User: The target is a CheW-like domain-containing protein: MAQYLHIRVEDVDLLLPALQVHEVIGLTPEDRQTEGHAMWRDHVIAARDLGQVLHRCSAPVSREFGVVYSPDDSDALPVLMAIDSVLGLRNPRREQLHRLPGMKTSAHDMFDAIWIDTQLGLKAYCVKTQLPDDWLS

The starting minibinder is: IKVTYDGDDTIELDISIYFNWVLVILIDKNGNPEPIAFVDAEVDPDADAEAEIDEDGNVEVDIKDGNKKVKIKIKKENYGKYSDVEVEIEEN

Folding the sequences together gives this model.
């Protein structure tokens, strides 16, 4: 069973492949004020508000957490994604995962499945292990 | 979320509206979920949604966002075949 980091931004719950998460950090107001970039381990990396990436809000929002995340298995630097909550690690059972066929939208093209847990009353979108090149646009 | 009776006691439709997409999940009488539509639609997440399911299992979701109306029609044979879902958008 694959392991995921369960996060939330606005009204959307996501499952990120845990092996692609480098770290989770608390964001300070200073982190919020950088113009689309952040420092991570002596590197300048892209910083993006995941709520804007998913078209959940029209303007930047102050968010409490960031996830340093690799969108694929390339040698490219990771991206800092600002999010609202980290809800823990999940190991979905196969019967809890439902296929989502791809559609041509940036938000839909990020997901390949939906996790549905009827006991917890939760649903979360599983992020593809290989995000498309334009996922931040 | 709407509870609808369809000869088999209780069936539920879970309609999730995200700013740029809509997800429709059918929950059968045993509580088993099935995503039946995942479609592009630019609709306010707070928009009013109504849904019906007929005796043949065909689903119609009607979303009203001010002057914009989005109608999603899902025939039972097309559950999970998102490219075959009919979507109608009207805007005055």
């Amino acid at each position: 069973m694959a392991q995921y980091l369960h996060i939330r931004v606005e009204d959307v719950d996501l499952l990120l492949p845990a092996l692609q998460v480098h770290e989770v950090i608390g964001l300070t107001p200073e982190d919020r004020q950088t113009e689309g970039h952040a420092m991570w381990r002596d590197h300048v990396i892209a910083a993006r508000d995941l709520g804007q990436v998913l078209h959940r809000c029209s303007a930047p929002v102050s968010r409490e957490f960031g996830v340093v995340y690799s969108p694929d298995d390339s040698d490219a630097l990771p991206v800092l994604m600002a999010i609202d909550s980290v809800l823990g690690l999940r190991n979905p059972r196969r019967e809890q995962l439902h296929r989502l066929p791809g559609m041509k939208t940036s938000a839909h093209d990020m997901f390949d499945a939906i996790w549905i847990d009827t006991q917890l009353g939760l649903k979360a979108y599983c992020v593809k292990t290989q995000l498309p090149d334009d996922w931040l646009s | 979320i709407k509870v609808t009776y369809d000869g088999d006691d209780t069936i539920e439709l879970d309609i999730s509206i995200y700013f740029n997409w809509v997800l429709v999940i059918l929950i059968d009488k045993n509580g088993n979920p099935e995503p039946i539509a995942f479609v592009d639609a630019e609709v306010d997440p707070d928009a009013d949604a109504e849904a019906e399911i007929d005796e043949d299992g065909n689903v119609e979701v009607d979303i009203k966002d001010g002057n914009k109306k989005v109608k999603i029609k899902i025939k039972k044979e097309n559950y999970g075949k998102y490219s075959d879902v009919e979507v109608e958008i009207e805007e005055n």

All structures and effects of swaps here are inferred from computer predictions, not measured.

Does giving the binder histidine in place of Tyr18 and glycine in place of Phe38 strengthen its hold?

Reply: Yes, predicted binding strengthens, making this the running best. His18 keeps tyrosine's packing against the target's Asp11, Val12 and Tyr125 and adds hydrogen bonds to Asp11 and Tyr125. Those may outweigh losing Phe38's contacts with target Leu100 and Tyr125, though neither swap is isolated.

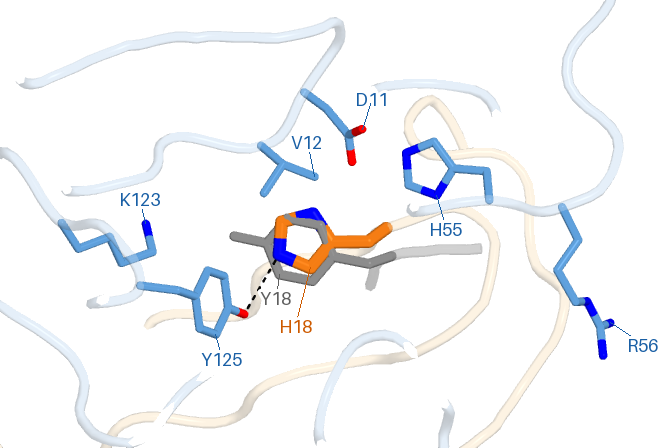
Histidine (orange) replaces Tyr18 (gray), with target residues including Asp11, Val12 and Tyr125 in blue. Throughout, dashed lines are the polar contacts of just the one model drawn; the description keeps to bonds found in a majority of the models.

User: Estimate whether tyrosine in place of Phe19, with phenylalanine in place of Trp21, improves, impairs or maintains binding.

Reply: It likely impairs predicted binding severely. Smaller and lacking tryptophan's ring NH, Phe21 loses the hydrogen bond to target Tyr125 and packing against Val12, His55, Ala107 and Phe111. Tyr19 only grazes target His55.

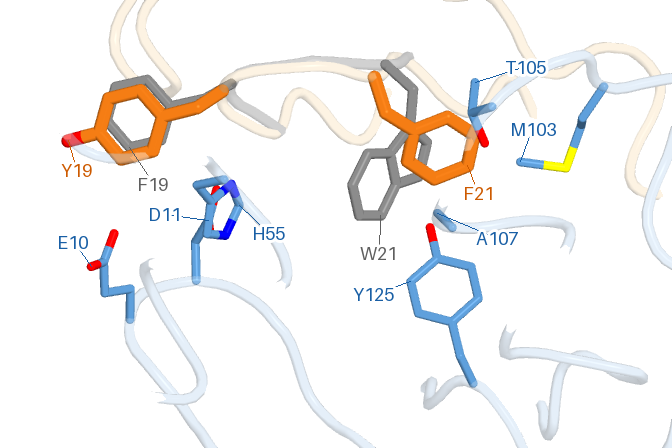
Phenylalanine replaces Trp21 and tyrosine replaces Phe19, near target His55, Met103 and Tyr125.

User: I'm curious whether aspartate in place of Lys2 and glutamate in place of Ser16 leave the target bound more firmly.

Reply: No, far less firmly in the prediction, which finds no reliable pose. Lys2 has no steady contact, while Ser16 hydrogen-bonds to target Lys123. Glutamate could pair with lysine, so the contacts leave this unexplained.

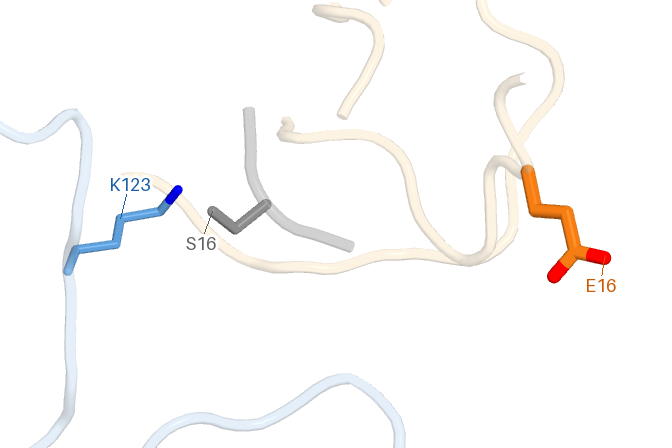
Glutamate replaces Ser16 near target Lys123, overlaid on the earlier pose.

User: Are aspartate, methionine, serine and glutamine in place of Phe19, Ile36, Asp40 and Tyr82, respectively, likely to make the binder stickier?

Reply: No, it is predicted to be much less sticky. Asp19 brings negative charge beside the target's Glu10 and Asp11, suggesting repulsion. Ser40 trades packing on target Thr105 for a hydrogen bond to Lys104's backbone, while Gln82 loses contact with that lysine.

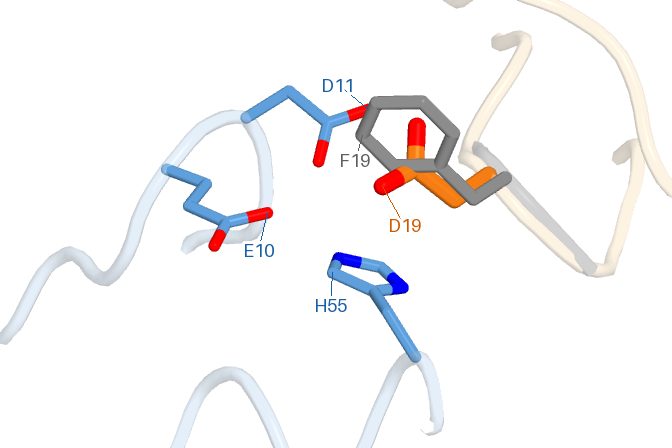
Aspartate replaces Phe19, near target Glu10, Asp11 and His55.

User: With glutamine, tryptophan, leucine and aspartate in place of Ser16, Asn20, Trp21 and Ile25, would the binder hold more firmly?

Reply: No, the modelled hold is far weaker, with no dependable pose. Possible causes include losing Trp21's broad packing, Asn20's hydrogen bonds to the target backbone at Leu54 and His55, and Ile25's hydrophobic contact with target Ile116.

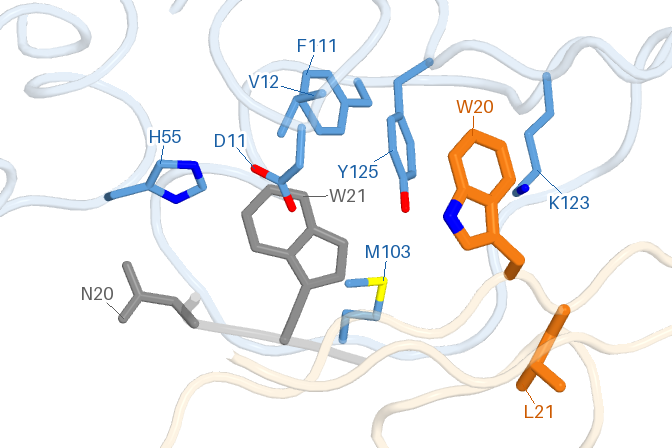
Leucine replaces Trp21 and tryptophan replaces Asn20, overlaid on the earlier pose near target His55 and Tyr125.

User: Is the variant with glutamine, valine, serine and glutamine in place of Ser16, Leu23, Gly38 and Asp40 better, worse or the same?

Reply: About the same in predicted binding, so the running best stays. Ser38 gains a backbone hydrogen bond with target Pro101, perhaps offsetting the lost bond to target Lys123 and packing on Thr105. Val23 keeps a hydrophobic contact with target Tyr125.

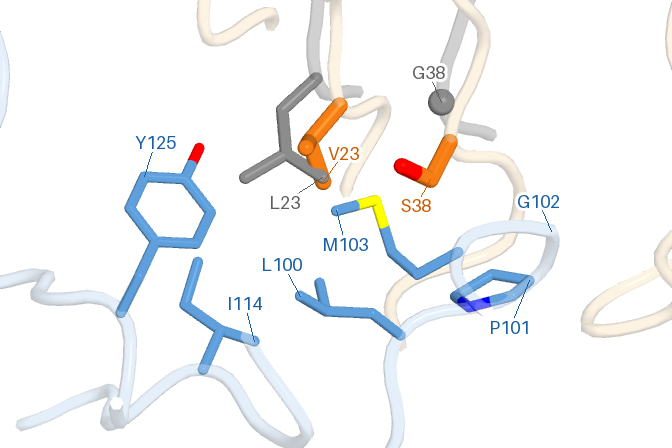
Valine replaces Leu23 and serine replaces Gly38, near target Leu100, Pro101 and Tyr125.

User: Do tyrosine, phenylalanine, aspartate and valine in place of Phe19, Gly38, Tyr82 and Ser83 strengthen the hold?

Reply: Yes, computed binding strengthens, and all four swaps join the running best. The restored Phe38 lies against target Leu100, Pro101 and His108, and Tyr19 reaches target Asp11 as well as His55. In a binder loop, Asp82 forms a salt bridge with target Arg99, which also bonds to the binder's Gly80 backbone. Both packing and charge pairing may contribute.

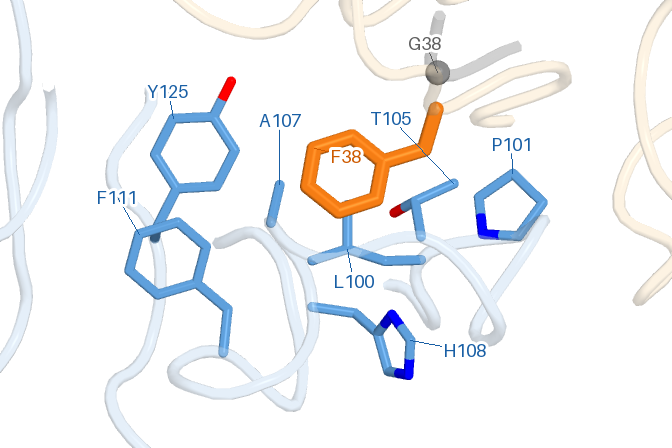
Phenylalanine replaces Gly38, near target Leu100, Pro101 and His108.

User: Estimate how lysine in place of Pro35 and methionine in place of Asp40 affect binding.

Reply: They are expected to impair it greatly. Lys35 gives up proline's packing against target His98 and Pro101. Met40 touches target Ser106 but cannot reproduce aspartate's hydrogen bonds there. Either loss along this binder strand could matter.

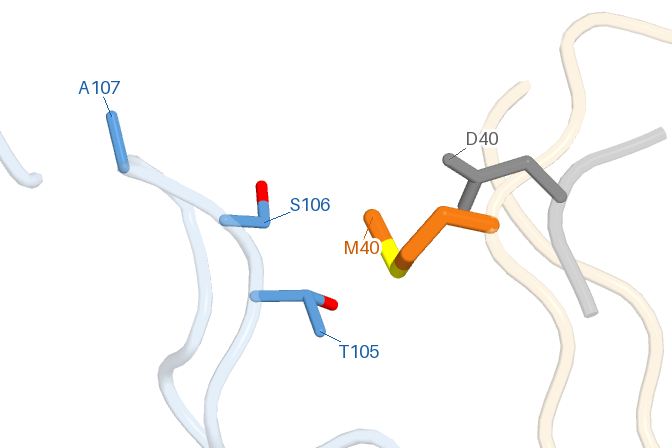
Methionine replaces Asp40, near target Thr105, Ser106 and Ala107.

User: I wonder whether aspartate in place of Lys2 and proline in place of Lys75 give a firmer hold.

Reply: No, the predicted hold is about as firm, and neither is kept. Both loop positions lack steady target contacts before and after. Tolerance of Asp2 here points to Glu16 as the likelier cause of the earlier drop.

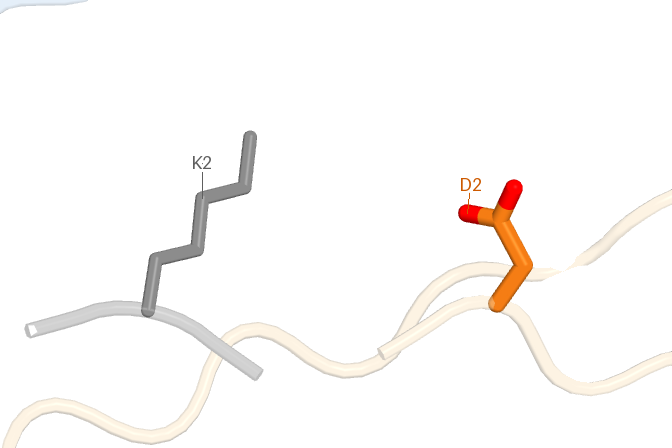
Aspartate replaces Lys2, with the old binder overlaid on the new pose and no target residue nearby.

User: Are asparagine in place of Asp40 and serine in place of Asp82 likely to make it stickier?

Reply: No, less sticky in the prediction. Asn40 loses the hydrogen bonds to target Ser106, and Ser82 loses the salt bridge to target Arg99. Neutral polar groups seem a poor substitute at one or both sites.

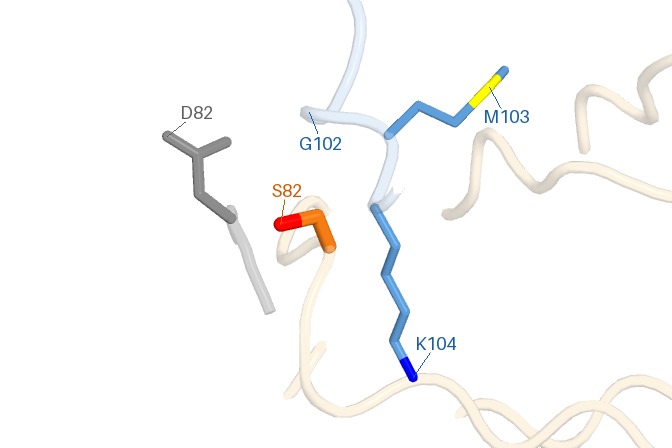
Serine replaces Asp82 near target Gly102 and Met103, with the old binder overlaid on the new pose.

User: With isoleucine, proline, leucine and leucine in place of Tyr19, Ile36, Ala37 and Asp82, would it hold more firmly?

Reply: No, far less firmly by prediction, and its placement is uncertain. Leu82 cannot form a salt bridge with target Arg99, and Pro36, lacking a backbone NH, may disturb the binder's strand.

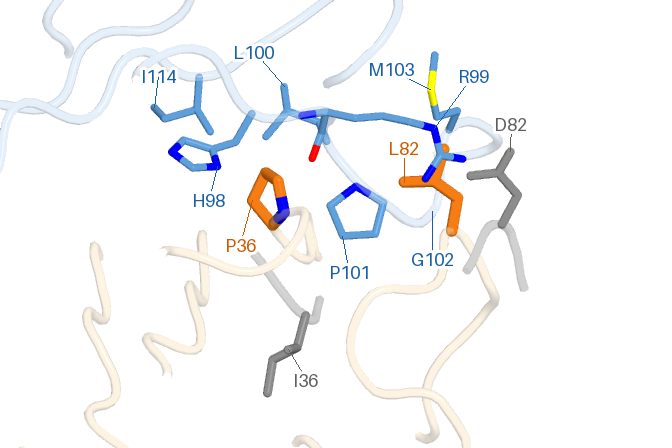
Leucine replaces Asp82 and proline replaces Ile36, overlaid on the earlier pose near target Arg99 and Pro101.

User: How does the variant with asparagine, asparagine, phenylalanine and aspartate in place of Asp14, His18, Tyr19 and Gly80 compare with the running best?

Reply: Its predicted binding is much worse. Neutral Asn14 loses the salt bridge to target Lys123. Asn18 still bonds to target Tyr125 but no longer to Asp11, and binder Trp21 loses its own bond to that tyrosine. Phe19's wider packing apparently cannot compensate.

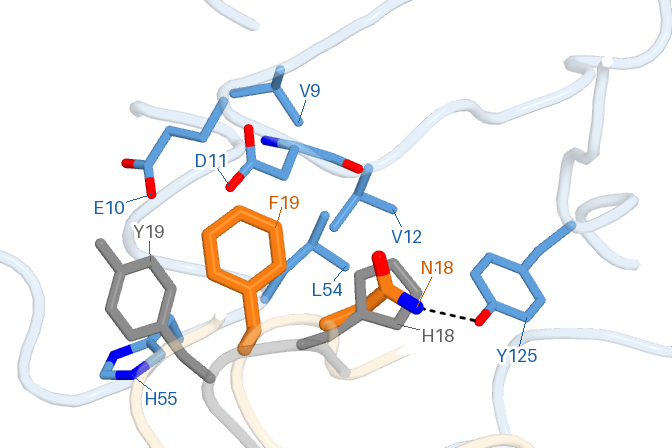
Phenylalanine replaces Tyr19 and asparagine replaces His18, near target Asp11, His55 and Tyr125.

User: Do leucine in place of Ile17 and phenylalanine in place of Trp21 strengthen binding?

Reply: No, modelled binding weakens. Either residue at binder position 17 merely brushes target Asp11. Phe21 still rests against target Tyr125 but loses the hydrogen bond, along with the Val12 and Phe111 contacts, again suggesting that tryptophan's size and NH matter.

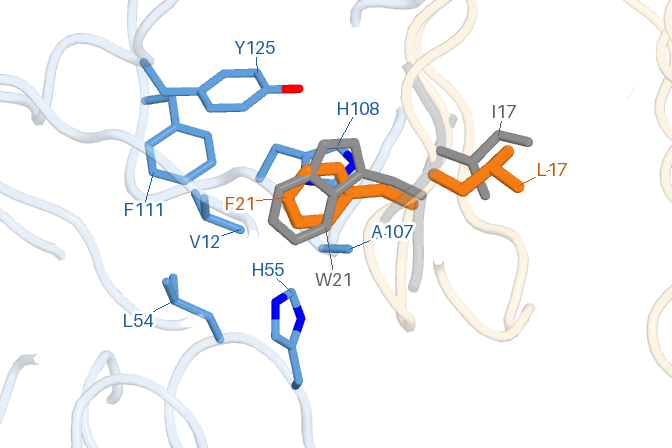
Phenylalanine replaces Trp21 and leucine replaces Ile17, with target Val12, Phe111 and Tyr125.

User: Estimate the effect of valine, phenylalanine, glycine and aspartate in place of Ile11, Tyr19, Asn20 and Leu23.

Reply: They are predicted to impair binding sharply. Gly20 loses asparagine's bonds to the target backbone. Asp23 pairs with target Lys123 and bonds to Tyr125, but leucine's packing disappears, as does binder Asp14's salt bridge. Charge probably suits this largely hydrophobic patch poorly.

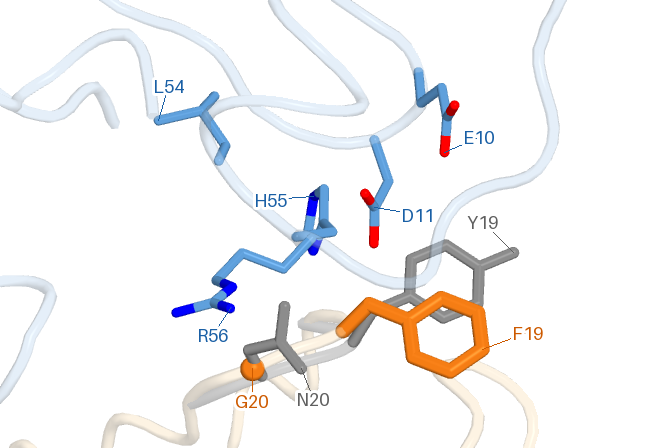
Phenylalanine replaces Tyr19 and glycine replaces Asn20, near target Leu54 and His55.

User: I'm curious whether histidine, aspartate, tyrosine and methionine in place of Ile25, Pro45, Gly80 and Asp82 tighten the hold.

Reply: No, the computed hold is far looser, without a trustworthy pose. Met82 removes the charge facing target Arg99, His25 puts polarity beside target Ile116, and Asp45 could repel target Asp11. Their effects cannot be separated.

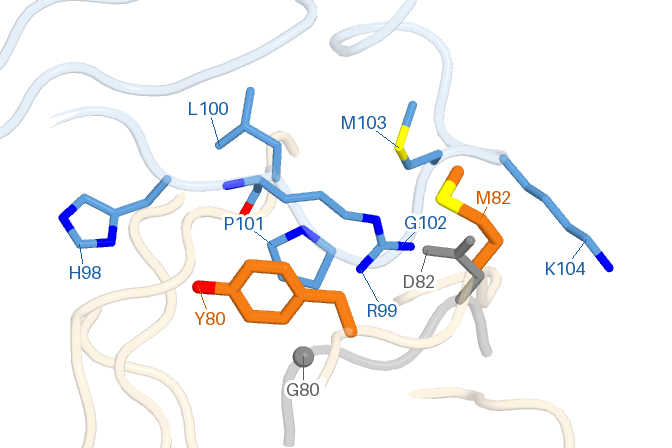
Methionine replaces Asp82 and tyrosine replaces Gly80, overlaid on the earlier pose near target Arg99 and Gly102.

User: Are phenylalanine, tyrosine, arginine and leucine in place of His18, Leu23, Asp40 and Asp82 likely to make it stickier?

Reply: No, far less sticky in the prediction, which settles on no clear arrangement. The swaps remove side chains that bond to target Asp11, Tyr125, Ser106 and Arg99, and Tyr23 may crowd leucine's site.

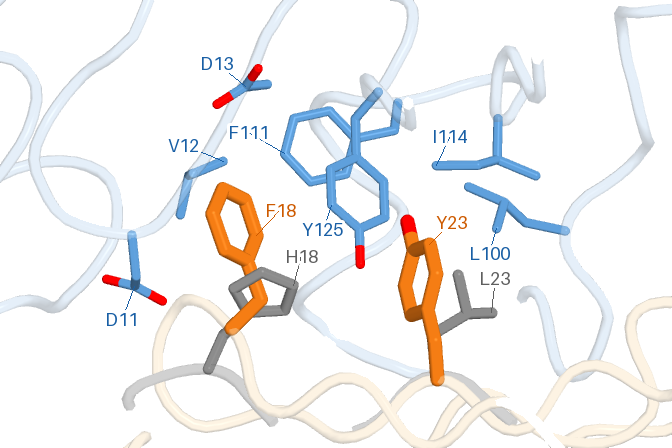
Phenylalanine replaces His18 and tyrosine replaces Leu23, overlaid on the earlier pose near target Asp11, Ile114 and Tyr125.

User: With threonine, lysine, tryptophan and phenylalanine in place of Tyr19, Glu55, Tyr79 and Asp82, would it hold more firmly?

Reply: No, it is expected to hold less firmly. Thr19 keeps contact with target His55 but not Asp11, and binder positions 55 and 79 stay off the interface. Phe82 rests on target Gly102, while both loop links to target Arg99 vanish, a plausible cost.

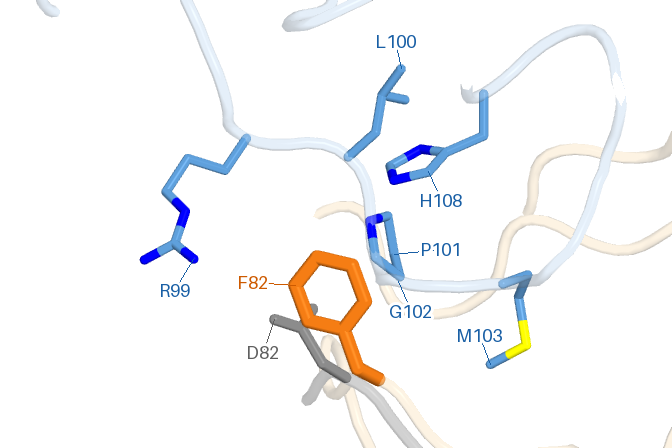
Phenylalanine replaces Asp82, near target Arg99 and Gly102.

User: Which design is best overall?

Reply: The variant carrying His18, Tyr19, Asp82 and Val83, with Phe38 restored. Its interface is confidently modelled, and its predicted binding is far better than the starting design's.

Its sequence is: IKVTYDGDDTIELDISIHYNWVLVILIDKNGNPEPIAFVDAEVDPDADAEAEIDEDGNVEVDIKDGNKKVKIKIKKENYGKDVDVEVEIEEN

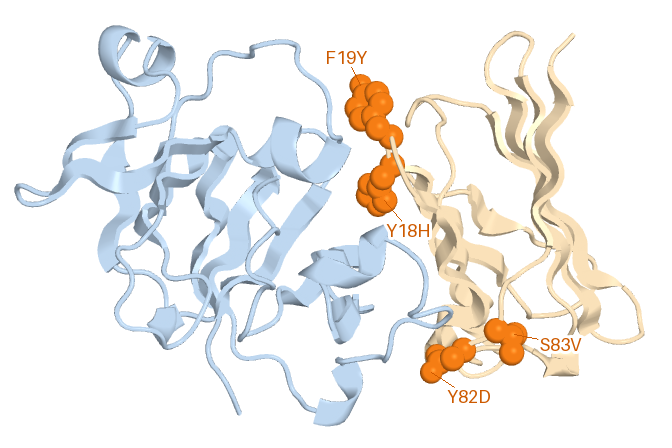
The final complex, with the target pale blue, the binder pale orange and side chains changed from the start as orange spheres.

User: What does this target want from a binder?

Reply: The predictions favor rings that both pack and hydrogen-bond around target Tyr125, as the binder's His18 and Trp21 do. They favor hydrophobic side chains at binder positions 23, 25, 35 and 38, against the target's Leu100, Pro101, Ile114 and Ile116, with an aromatic residue at 19 and asparagine at 20 beside target His55. Around this patch, binder Asp14, Asp40 and Asp82 meet target Lys123, Ser106 and Arg99, respectively.

They argue against shrinking Trp21, putting acids at binder positions 19 or 23, or removing Asp82's charge. Every variant combines swaps, so each single-position preference remains an inference.